# Shaping a nanobody against an Rhs family protein

A phenylalanine projects from a helix of our target, an Rhs family protein from Gammaproteobacteria, and the starting nanobody gathers nonpolar side chains around it. Nearby, the target offers two strands joined by a turn, a loop bearing a glutamate, and another helix carrying a tyrosine.

Target sequence: MVSGANGGSRALQVLPEFTNGRKAFEHYAKHSKGVVLGKKGNVKAKPGGADVPEFASYDAYVGAASSFWSPSARKGILEGTRADGSILRFEPSTGYFGVMRNGKISTFFRPDGDGLKYFKDQL

Starting nanobody, 116 residues: QLQLVESGGGLVQAGGSLRLSCTASGSRGFAGWFRQGPGKEREFVAVIFDGLAFPYYVDSVKGRFTISRDNAKNTLYLQMNSLKSEDTAVYYCAAGSKFHFSLFYWGKGTRVTVSS

Predicted starting complex, target first:
């Protein structure tokens, strides 16, 4: 990826973001690098490893998570709303799953196994 | 547009030390050092979050590298001790945006070469 002089590859400010940089980094580490940031500076391996390692950089992961909510996202994305107001999206062609709450991204990843079943179970 | 400028890179013998610095104005909730070795993807090296007492380090540098921040000077440091040839990389400073919470500003990088 082109270096940080360009400020990253994220979508314009219309698209949602993670609540803050710490949340964004924690999710990037977990889902792209397969590591969990634990207490007191501990870094632990995520059971099962990374689930979206194809987003190899922080900017790639955060950009993908935000672009998943684009109005121009591919047709075939499924969307549902939980009783608590969280909005869930699942893209069958990629297996990508994302959650947004209060206009902020809660998570973005590829669930193991049957992603459609996972999506329906989370509603 | 805010720029981040790293300094302190150079050529050093294995076992040696370097101190990197970076002026990083406007950081919010995140500041860190990343590196990209030859033929590799950019990886995090060390990160520090506002309000937390403990920085996070990638395992390969834990105990050898120390990240610190001087908020009054908006300067982020990376003290690198006991350098190894596998530490050879371009090192990038990163800081969180004041205007977009997930947006990072990146420096142009400073090259560190560790000769064995």
């Amino acid at each position: 990826m082109v270096s940080g002089a360009n400020g990253g590859s994220r979508a314009l400010q219309v698209l949602p973001e993670f609540t803050n940089g710490r949340k964004a980094f924690e999710h990037y580490a977990k889902h792209s690098k397969g590591v969990v940031l634990g207490k007191k500076g501990n870094v632990k391996a995520k059971p099962g490893g990374a689930d979206v390692p194809e987003f190899a950089s922080y900017d790639a992961y955060v950009g993908a998570a935000s672009s998943f909510w684009s109005p121009s996202a591919r047709k075939g994305i499924l969307e549902g709303t939980r009783a608590d107001g969280s909005i869930l999206r699942f893209e069958p062609s990629t297996g990508y799953f994302g959650v947004m709450r209060n206009g902020k991204i809660s998570t973005f990843f590829r669930p193991d196994g049957d992603g459609l079943k996972y999506f329906k179970d989370q509603l | 547009q805010l720029q981040l400028v790293e300094s302190g890179g150079g050529l050093v013998q294995a076992g040696g030390s370097l101190r990197l610095s970076c002026t990083a104005s406007g950081s919010r909730g995140f500041a860190g050092w990343f590196r990209q070795g030859p033929g590799k993807e950019r990886e995090f090296v060390a990160v520090i979050f506002d309000g937390l007492a403990f920085p996070y380090y990638v395992d390969s540098v834990k105990g050898r590298f120390t990240i610190s921040r001087d908020n009054a000077k908006n300067t982020l440091y990376l003290q690198m001790n006991s350098l190894k040839s596998e530490d050879t990389a371009v090192y990038y400073c990163a800081a969180g945006s004041k205007f977009h919470f997930s947006l990072f500003y990146w420096g142009k990088g400073t090259r560190v070469t560790v000769s064995s």

Every structure and every shift in binding here comes from computation, with nothing measured at the bench. Numbering runs sequentially along each chain and follows no antibody scheme. All changes are in the binder, and each mutant is made from, and compared with, the best design so far: the incumbent.

## Around the target's helices

If Phe104Ser were the only difference from the starting design, would binding stay the same?

Result: Yes, predicted binding is about the same. Serine keeps the ring's contact with target Tyr58 and adds hydrogen bonds to target Asp59. Elsewhere, binder Phe30 reaches target Tyr58 and binder Phe101 settles against target Gly21, while binder Glu41 leaves target Ala56. Gains and losses may cancel, and Phe104 stays.

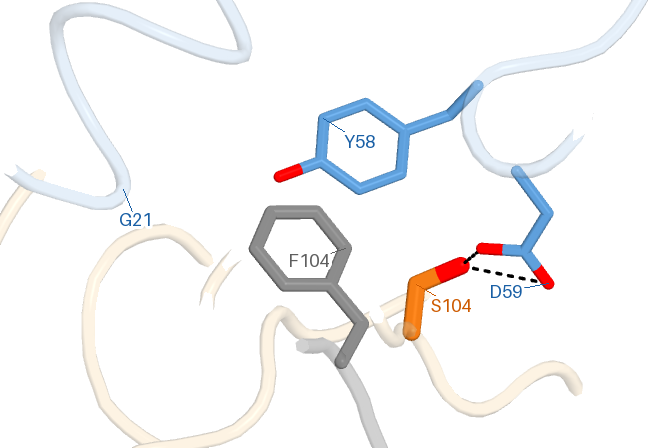
Phe104Ser, with the old side chain in gray, the new one in orange, and target Gly21, Tyr58 and Asp59 in blue. Each close-up shows one of several predicted models, with close polar atoms joined by dashes; a bond that most other predictions lack is treated as absent in the text.

Suppose we build Phe30Leu together with Phe49Tyr: does it beat the incumbent?

Result: Probably not; it is predicted to fall far short. In the incumbent both rings lie against target Phe25, and binder Phe49 also meets target Arg22 and Leu37. The mutant cannot be placed reliably on the target. Burying a new hydroxyl could be costly, but we cannot blame either change alone, and both are dropped.

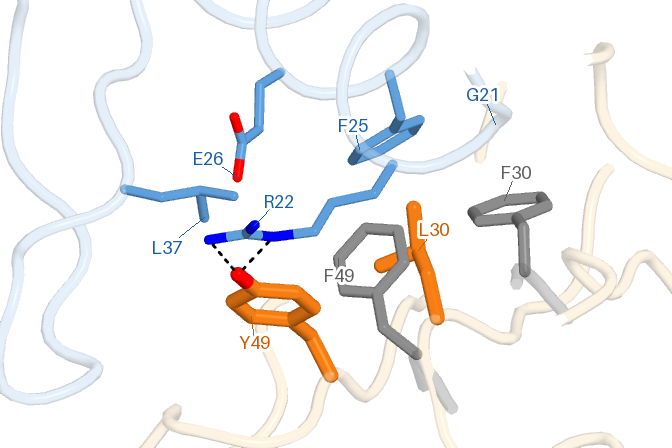
Phe30Leu and Phe49Tyr, with target Gly21, Arg22, Phe25, Glu26 and Leu37.

Would Pro55Ser count as an affinity-maturing change?

Result: No, predicted affinity erodes sharply. The proline only grazes target Gly41, yet the serine mutant has no dependable bound arrangement. So slight a contact cannot explain this; perhaps proline's rigid ring holds the neighboring binder backbone in shape. Pro55 stays.

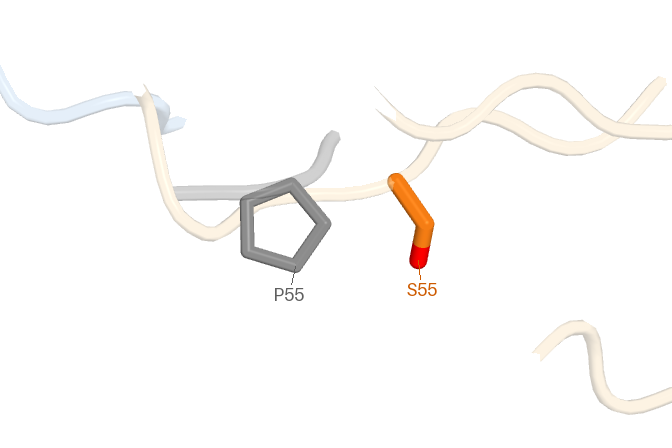
Pro55Ser, with no target residue near enough to draw.

Does binding rise after Phe104Leu?

Result: Yes, it is predicted to rise, and this mutant becomes the incumbent. Leucine rests against target Tyr58 just as phenylalanine does, so the contacts do not explain the gain. It may fit more comfortably than the ring while supplying nonpolar surface that serine lacks.

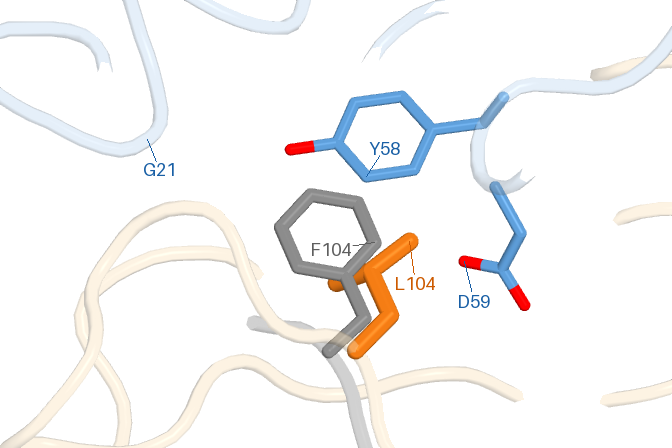
Phe104Leu, with target Gly21, Tyr58 and Asp59.

With Leu103Lys as the only difference from the incumbent, does binding hold steady?

Result: Yes, computed binding is essentially level. Neither side chain makes lasting contact with the target, which may be why a charge is tolerated. Nearby, binder Ser102 gains a hydrogen bond to target Glu17, and binder Phe101 loses touch with target Asn20. The incumbent stands.

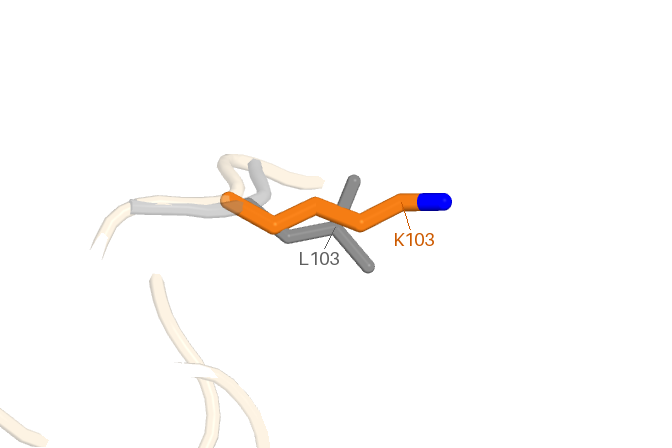
Leu103Lys, with no target residue within drawing distance.

If we build Ser102Gln and Leu103Lys together, does the mutant outdo the incumbent?

Result: Most likely, yes; predicted binding improves, and both changes are carried forward. Serine touches target Glu17 and uses its backbone to hydrogen-bond with that residue and target Tyr58. Glutamine keeps the Glu17 contact and the Tyr58 bond, bonds to the backbone of target Phe18, leans on target Val62 and forms a hydrogen bond with target Ser66. Binder Phe101 loses its backbone bond to Glu17 in this model.

Lys103 still has no steady partner and is neutral alone, so glutamine probably earns the credit, its longer side chain spanning from the target's loop to its helix.

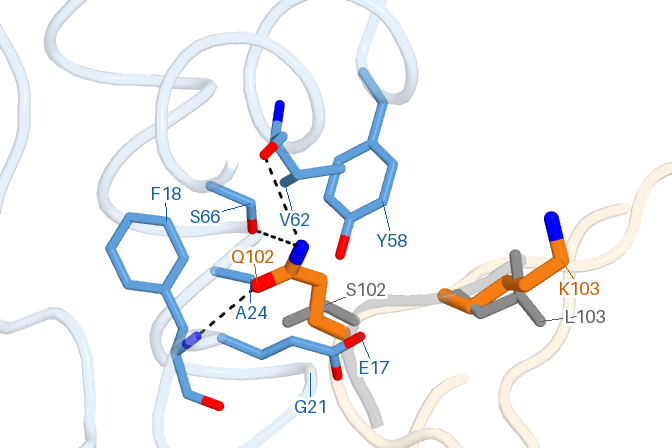
Ser102Gln and Leu103Lys, with target residues including Glu17, Phe18, Tyr58, Val62 and Ser66.

Is Leu52Asp an affinity-maturing change?

Result: No, predicted affinity stays flat. Leucine lies against target Arg22, whereas aspartate forms a salt bridge with it. Pairing charges means stripping water from both, and that cost, with the lost nonpolar contact, may consume the benefit. Leu52 remains.

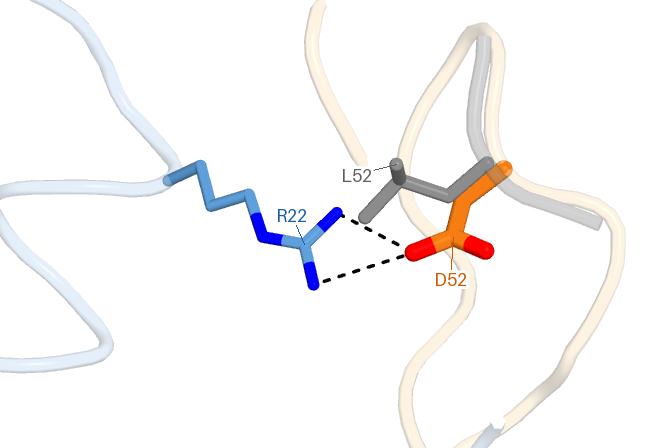
Leu52Asp beside target Arg22.

Does binding rise when Pro55Ala is combined with Leu104Ile?

Result: No, it is predicted to fall. Alanine brushes target Gly41 as proline does, isoleucine keeps leucine's contact with target Tyr58, and binder Phe54 even gains a contact with Gly41. These contacts leave the loss unexplained. A looser backbone at 55 or awkward branching at 104 could be responsible, and neither change is kept.

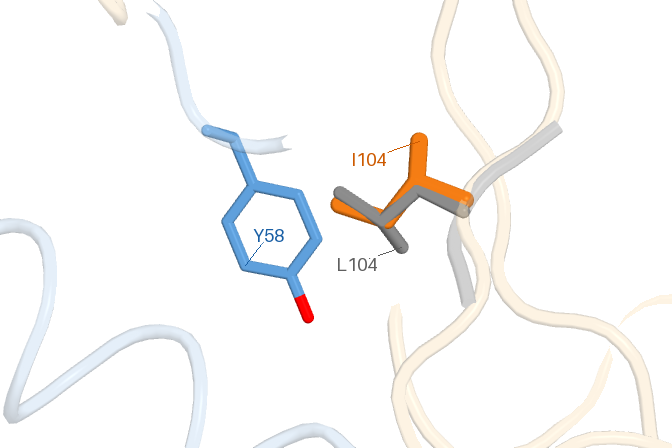
Leu104Ile beside target Tyr58.

If Phe30Val alone separated a mutant from the incumbent, would binding remain the same?

Result: No, modelled binding increases, giving us a new incumbent. Phenylalanine contacts target Phe25, while valine sits against target Gly21. Binder Phe34 now reaches target Tyr28, and binder Tyr56 closes against target Gly38. A plausible reading is that the smaller side chain lets the surfaces settle together, helped by glycine's lack of a side chain.

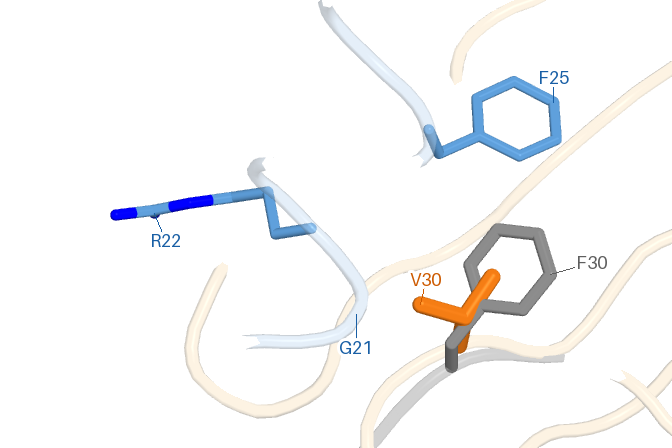
Phe30Val, with target Gly21, Arg22 and Phe25.

## The target's strands and their connecting turn

Would a mutant built with Phe54Trp and Tyr56Trp beat the incumbent?

Result: Probably not; its predicted binding is weaker. At binder position 54, tryptophan keeps target Lys40 and adds Lys39 and Gly41. At 56 it keeps tyrosine's contacts with target Leu37, Gly38, Gly41 and Val43, including the hydrogen bond to the Gly38 backbone, but loses Asn42. Binder Phe34 also parts from target Tyr28. The combined bulk may nudge the binder out of position, and the pair is dropped.

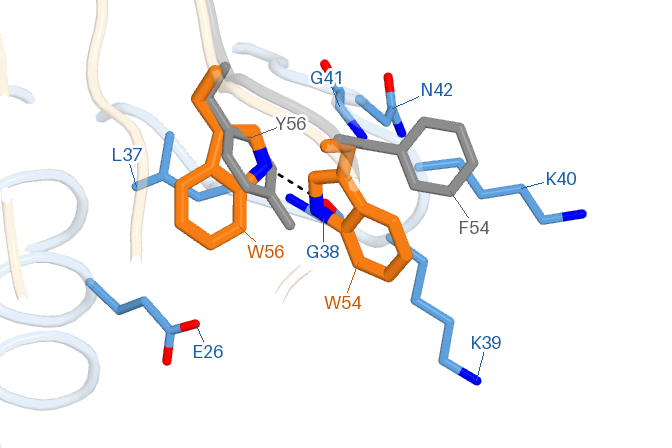
Phe54Trp and Tyr56Trp, with target Glu26 and the stretch from Leu37 to Asn42.

Would we call Phe54Lys affinity-maturing?

Result: No, computed affinity hardly moves. Lysine lies against target Lys40, as the ring does. Like charges might seem a problem, but flexible lysines can touch along their carbon chains while their tips point apart, which may happen here. The incumbent is unchanged.

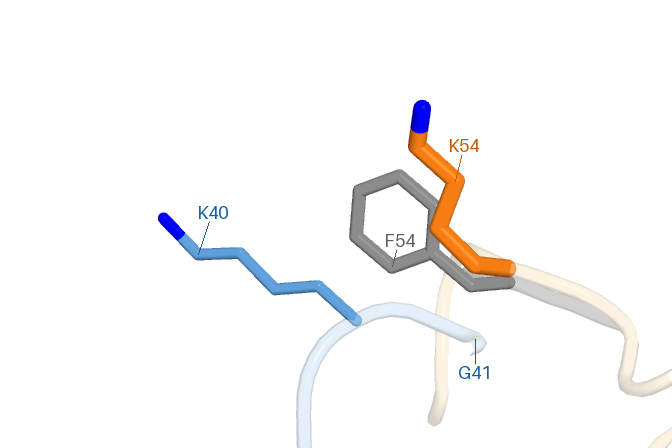
Phe54Lys, with target Lys40 and Gly41.

Does binding go up after Val47Ile and Tyr56Asp together?

Result: No, predicted binding drops steeply. In the incumbent, Val47 touches target Phe25 and Tyr56 spreads across the target's strands and turn. The mutant yields no trustworthy placement. Isoleucine might crowd Phe25, or aspartate might put a charge where a ring covers target Leu37 and Val43. We cannot separate the two, and both are discarded.

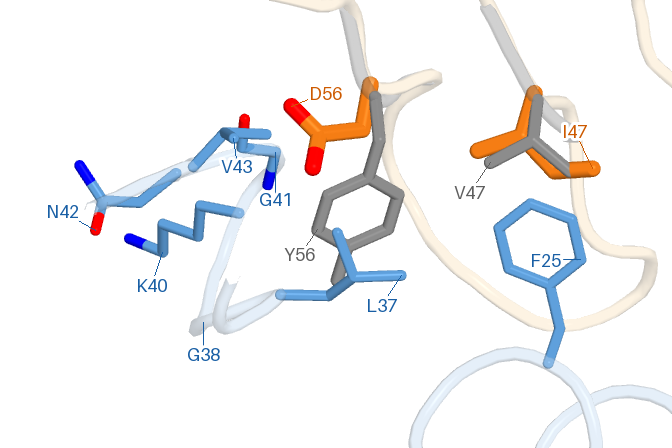
Val47Ile and Tyr56Asp laid onto the incumbent's pose, with target residues including Phe25, Leu37, Gly38 and Val43.

If Tyr56His were the sole difference, would binding be unchanged?

Result: Yes, it is expected to be about the same. Histidine retains target Leu37, Gly41 and Val43 and the hydrogen bond to the Gly38 backbone, but no longer lies against Gly38 or Asn42. Binder Gln102 loses a hydrogen bond that the incumbent makes to the backbone of target Val62. A smaller ring with a hydrogen-bond donor apparently suffices, though Tyr56 stays.

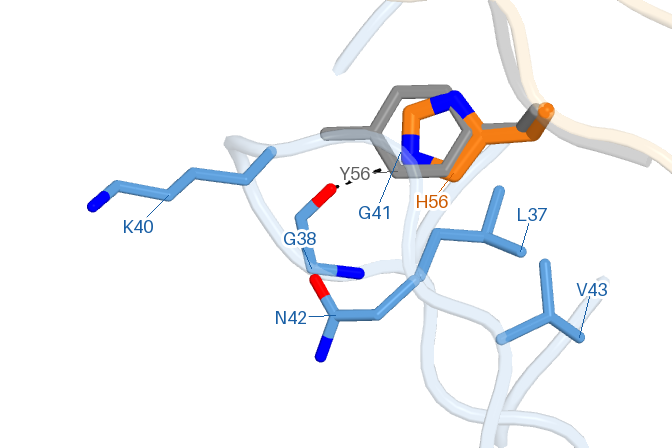
Tyr56His, with target residues including Leu37, Gly38, Gly41, Asn42 and Val43.

Suppose we build Phe54Trp by itself: does it overtake the incumbent?

Result: Probably not; the two are predicted to be even. Tryptophan, like phenylalanine, meets only target Lys40, and binder Gln102 loses its bond to the target's Val62 backbone. We keep Phe54, and infer that the double tryptophan mutant suffers from Tyr56Trp or from the combination.

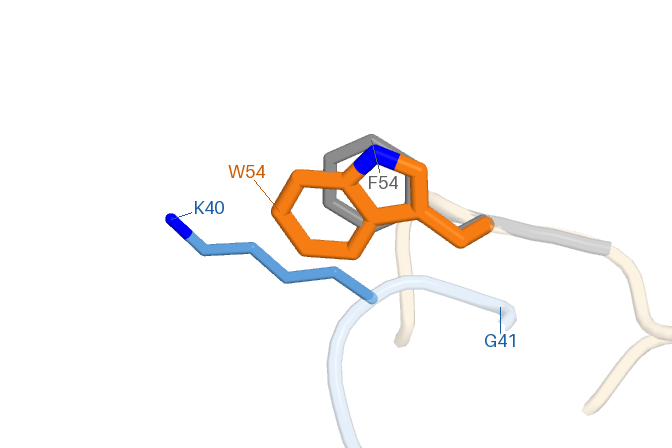
Phe54Trp, with target Lys40 and Gly41.

Does Phe54Tyr qualify as an affinity-maturing change?

Result: No, modelled affinity stays level. The ring still rests on target Lys40, and its new hydroxyl finds no steady partner on the target. The bond from binder Gln102 to the target's Val62 backbone is again absent. The incumbent holds.

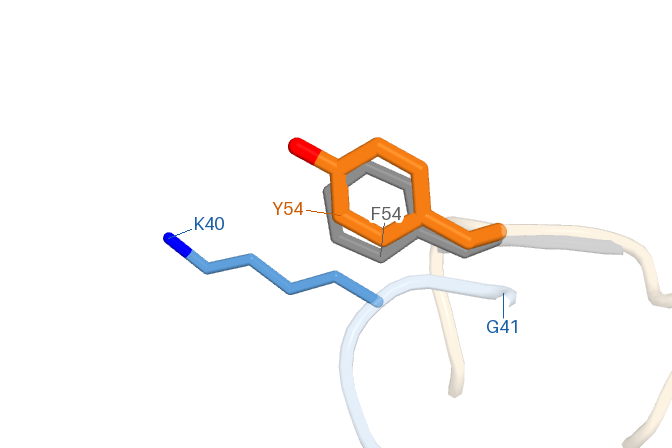
Phe54Tyr beside target Lys40 and Gly41.

Does binding strengthen after Phe54Asp?

Result: No, the prediction is flat, and the change is not kept. Aspartate takes over the ring's contact with target Lys40 without forming a salt bridge. Since aromatic, positive and negative side chains all fare alike, this position probably sits at a water-exposed edge.

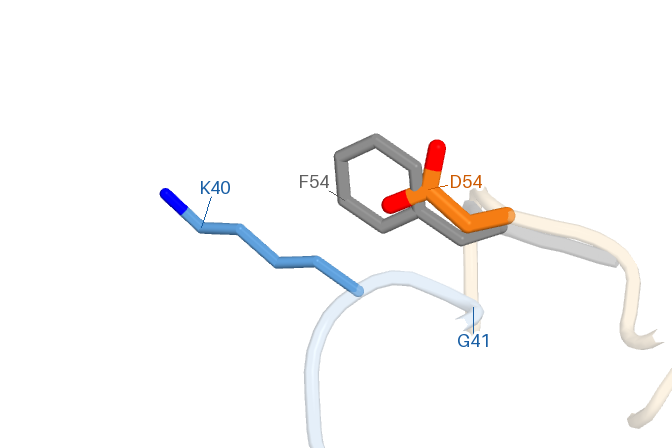
Phe54Asp, with target Lys40 and Gly41.

## Where helix meets strand

If Phe49Ile were the only departure from the incumbent, would binding stay the same?

Result: No, predicted binding decreases. Phenylalanine spans target Arg22, Phe25 and Leu37, whereas isoleucine reaches only Arg22. Elsewhere, binder Phe34 loses target Tyr28, binder Tyr56 no longer lies against target Gly38, and binder Gln102 loses its bond to the target's Val62 backbone. The broad ring seems to bridge helix and strand and help seat the rest of the binder. Phe49 stays.

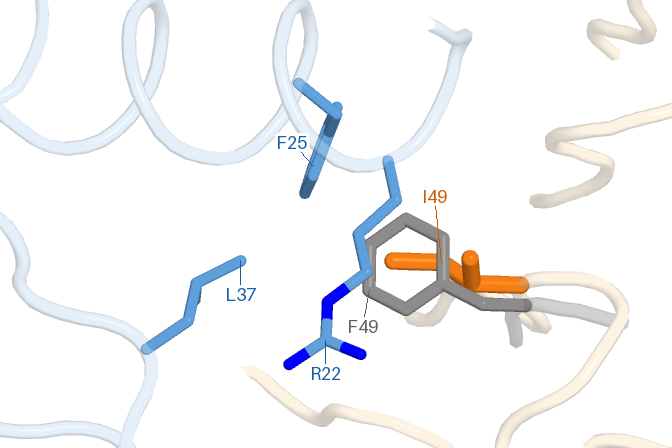
Phe49Ile, with target Arg22, Phe25 and Leu37.

## The whole interface

The best design carries Phe30Val, Ser102Gln, Leu103Lys and Phe104Leu, and its predicted binding is far better than that of the starting nanobody.

Final sequence: QLQLVESGGGLVQAGGSLRLSCTASGSRGVAGWFRQGPGKEREFVAVIFDGLAFPYYVDSVKGRFTISRDNAKNTLYLQMNSLKSEDTAVYYCAAGSKFHFQKLYWGKGTRVTVSS

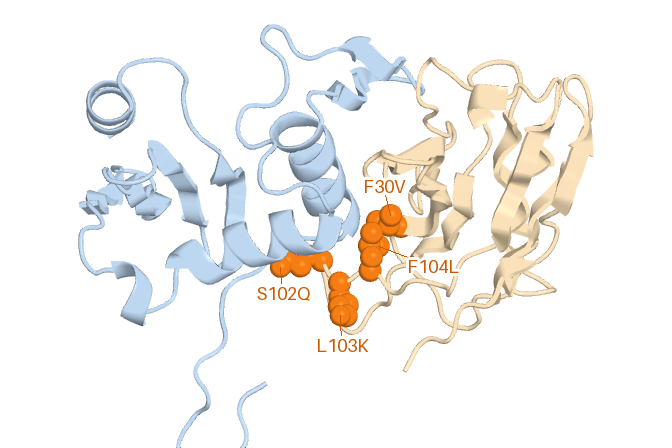
The final complex, with the target in pale blue, the binder in pale orange, and side chains that differ from the start as orange spheres.

So what does this target want? The predictions favor a nonpolar cradle for target Phe25, supplied by binder Phe34, Phe44, Val47 and Phe49, with the ring at 49 extending to target Leu37. Beside it, they favor a compact valine at binder position 30, against target Gly21. At binder position 56, a moderately sized ring, tyrosine or histidine, covers target Leu37 and Val43 while hydrogen-bonding to the Gly38 backbone.

Toward the other helix, the predictions favor leucine at binder position 104 against target Tyr58, and a long polar glutamine at 102 that links the target's Phe18 backbone to its Ser66. Binder positions 52, 54 and 103 tolerate the single changes tried, and added charge alone brings no predicted gain.

They argue against replacing binder Pro55 with serine or Phe49 with isoleucine. They also disfavor four pairs, without settling which member is at fault: Phe30Leu with Phe49Tyr, Pro55Ala with Leu104Ile, Phe54Trp with Tyr56Trp, and Val47Ile with Tyr56Asp.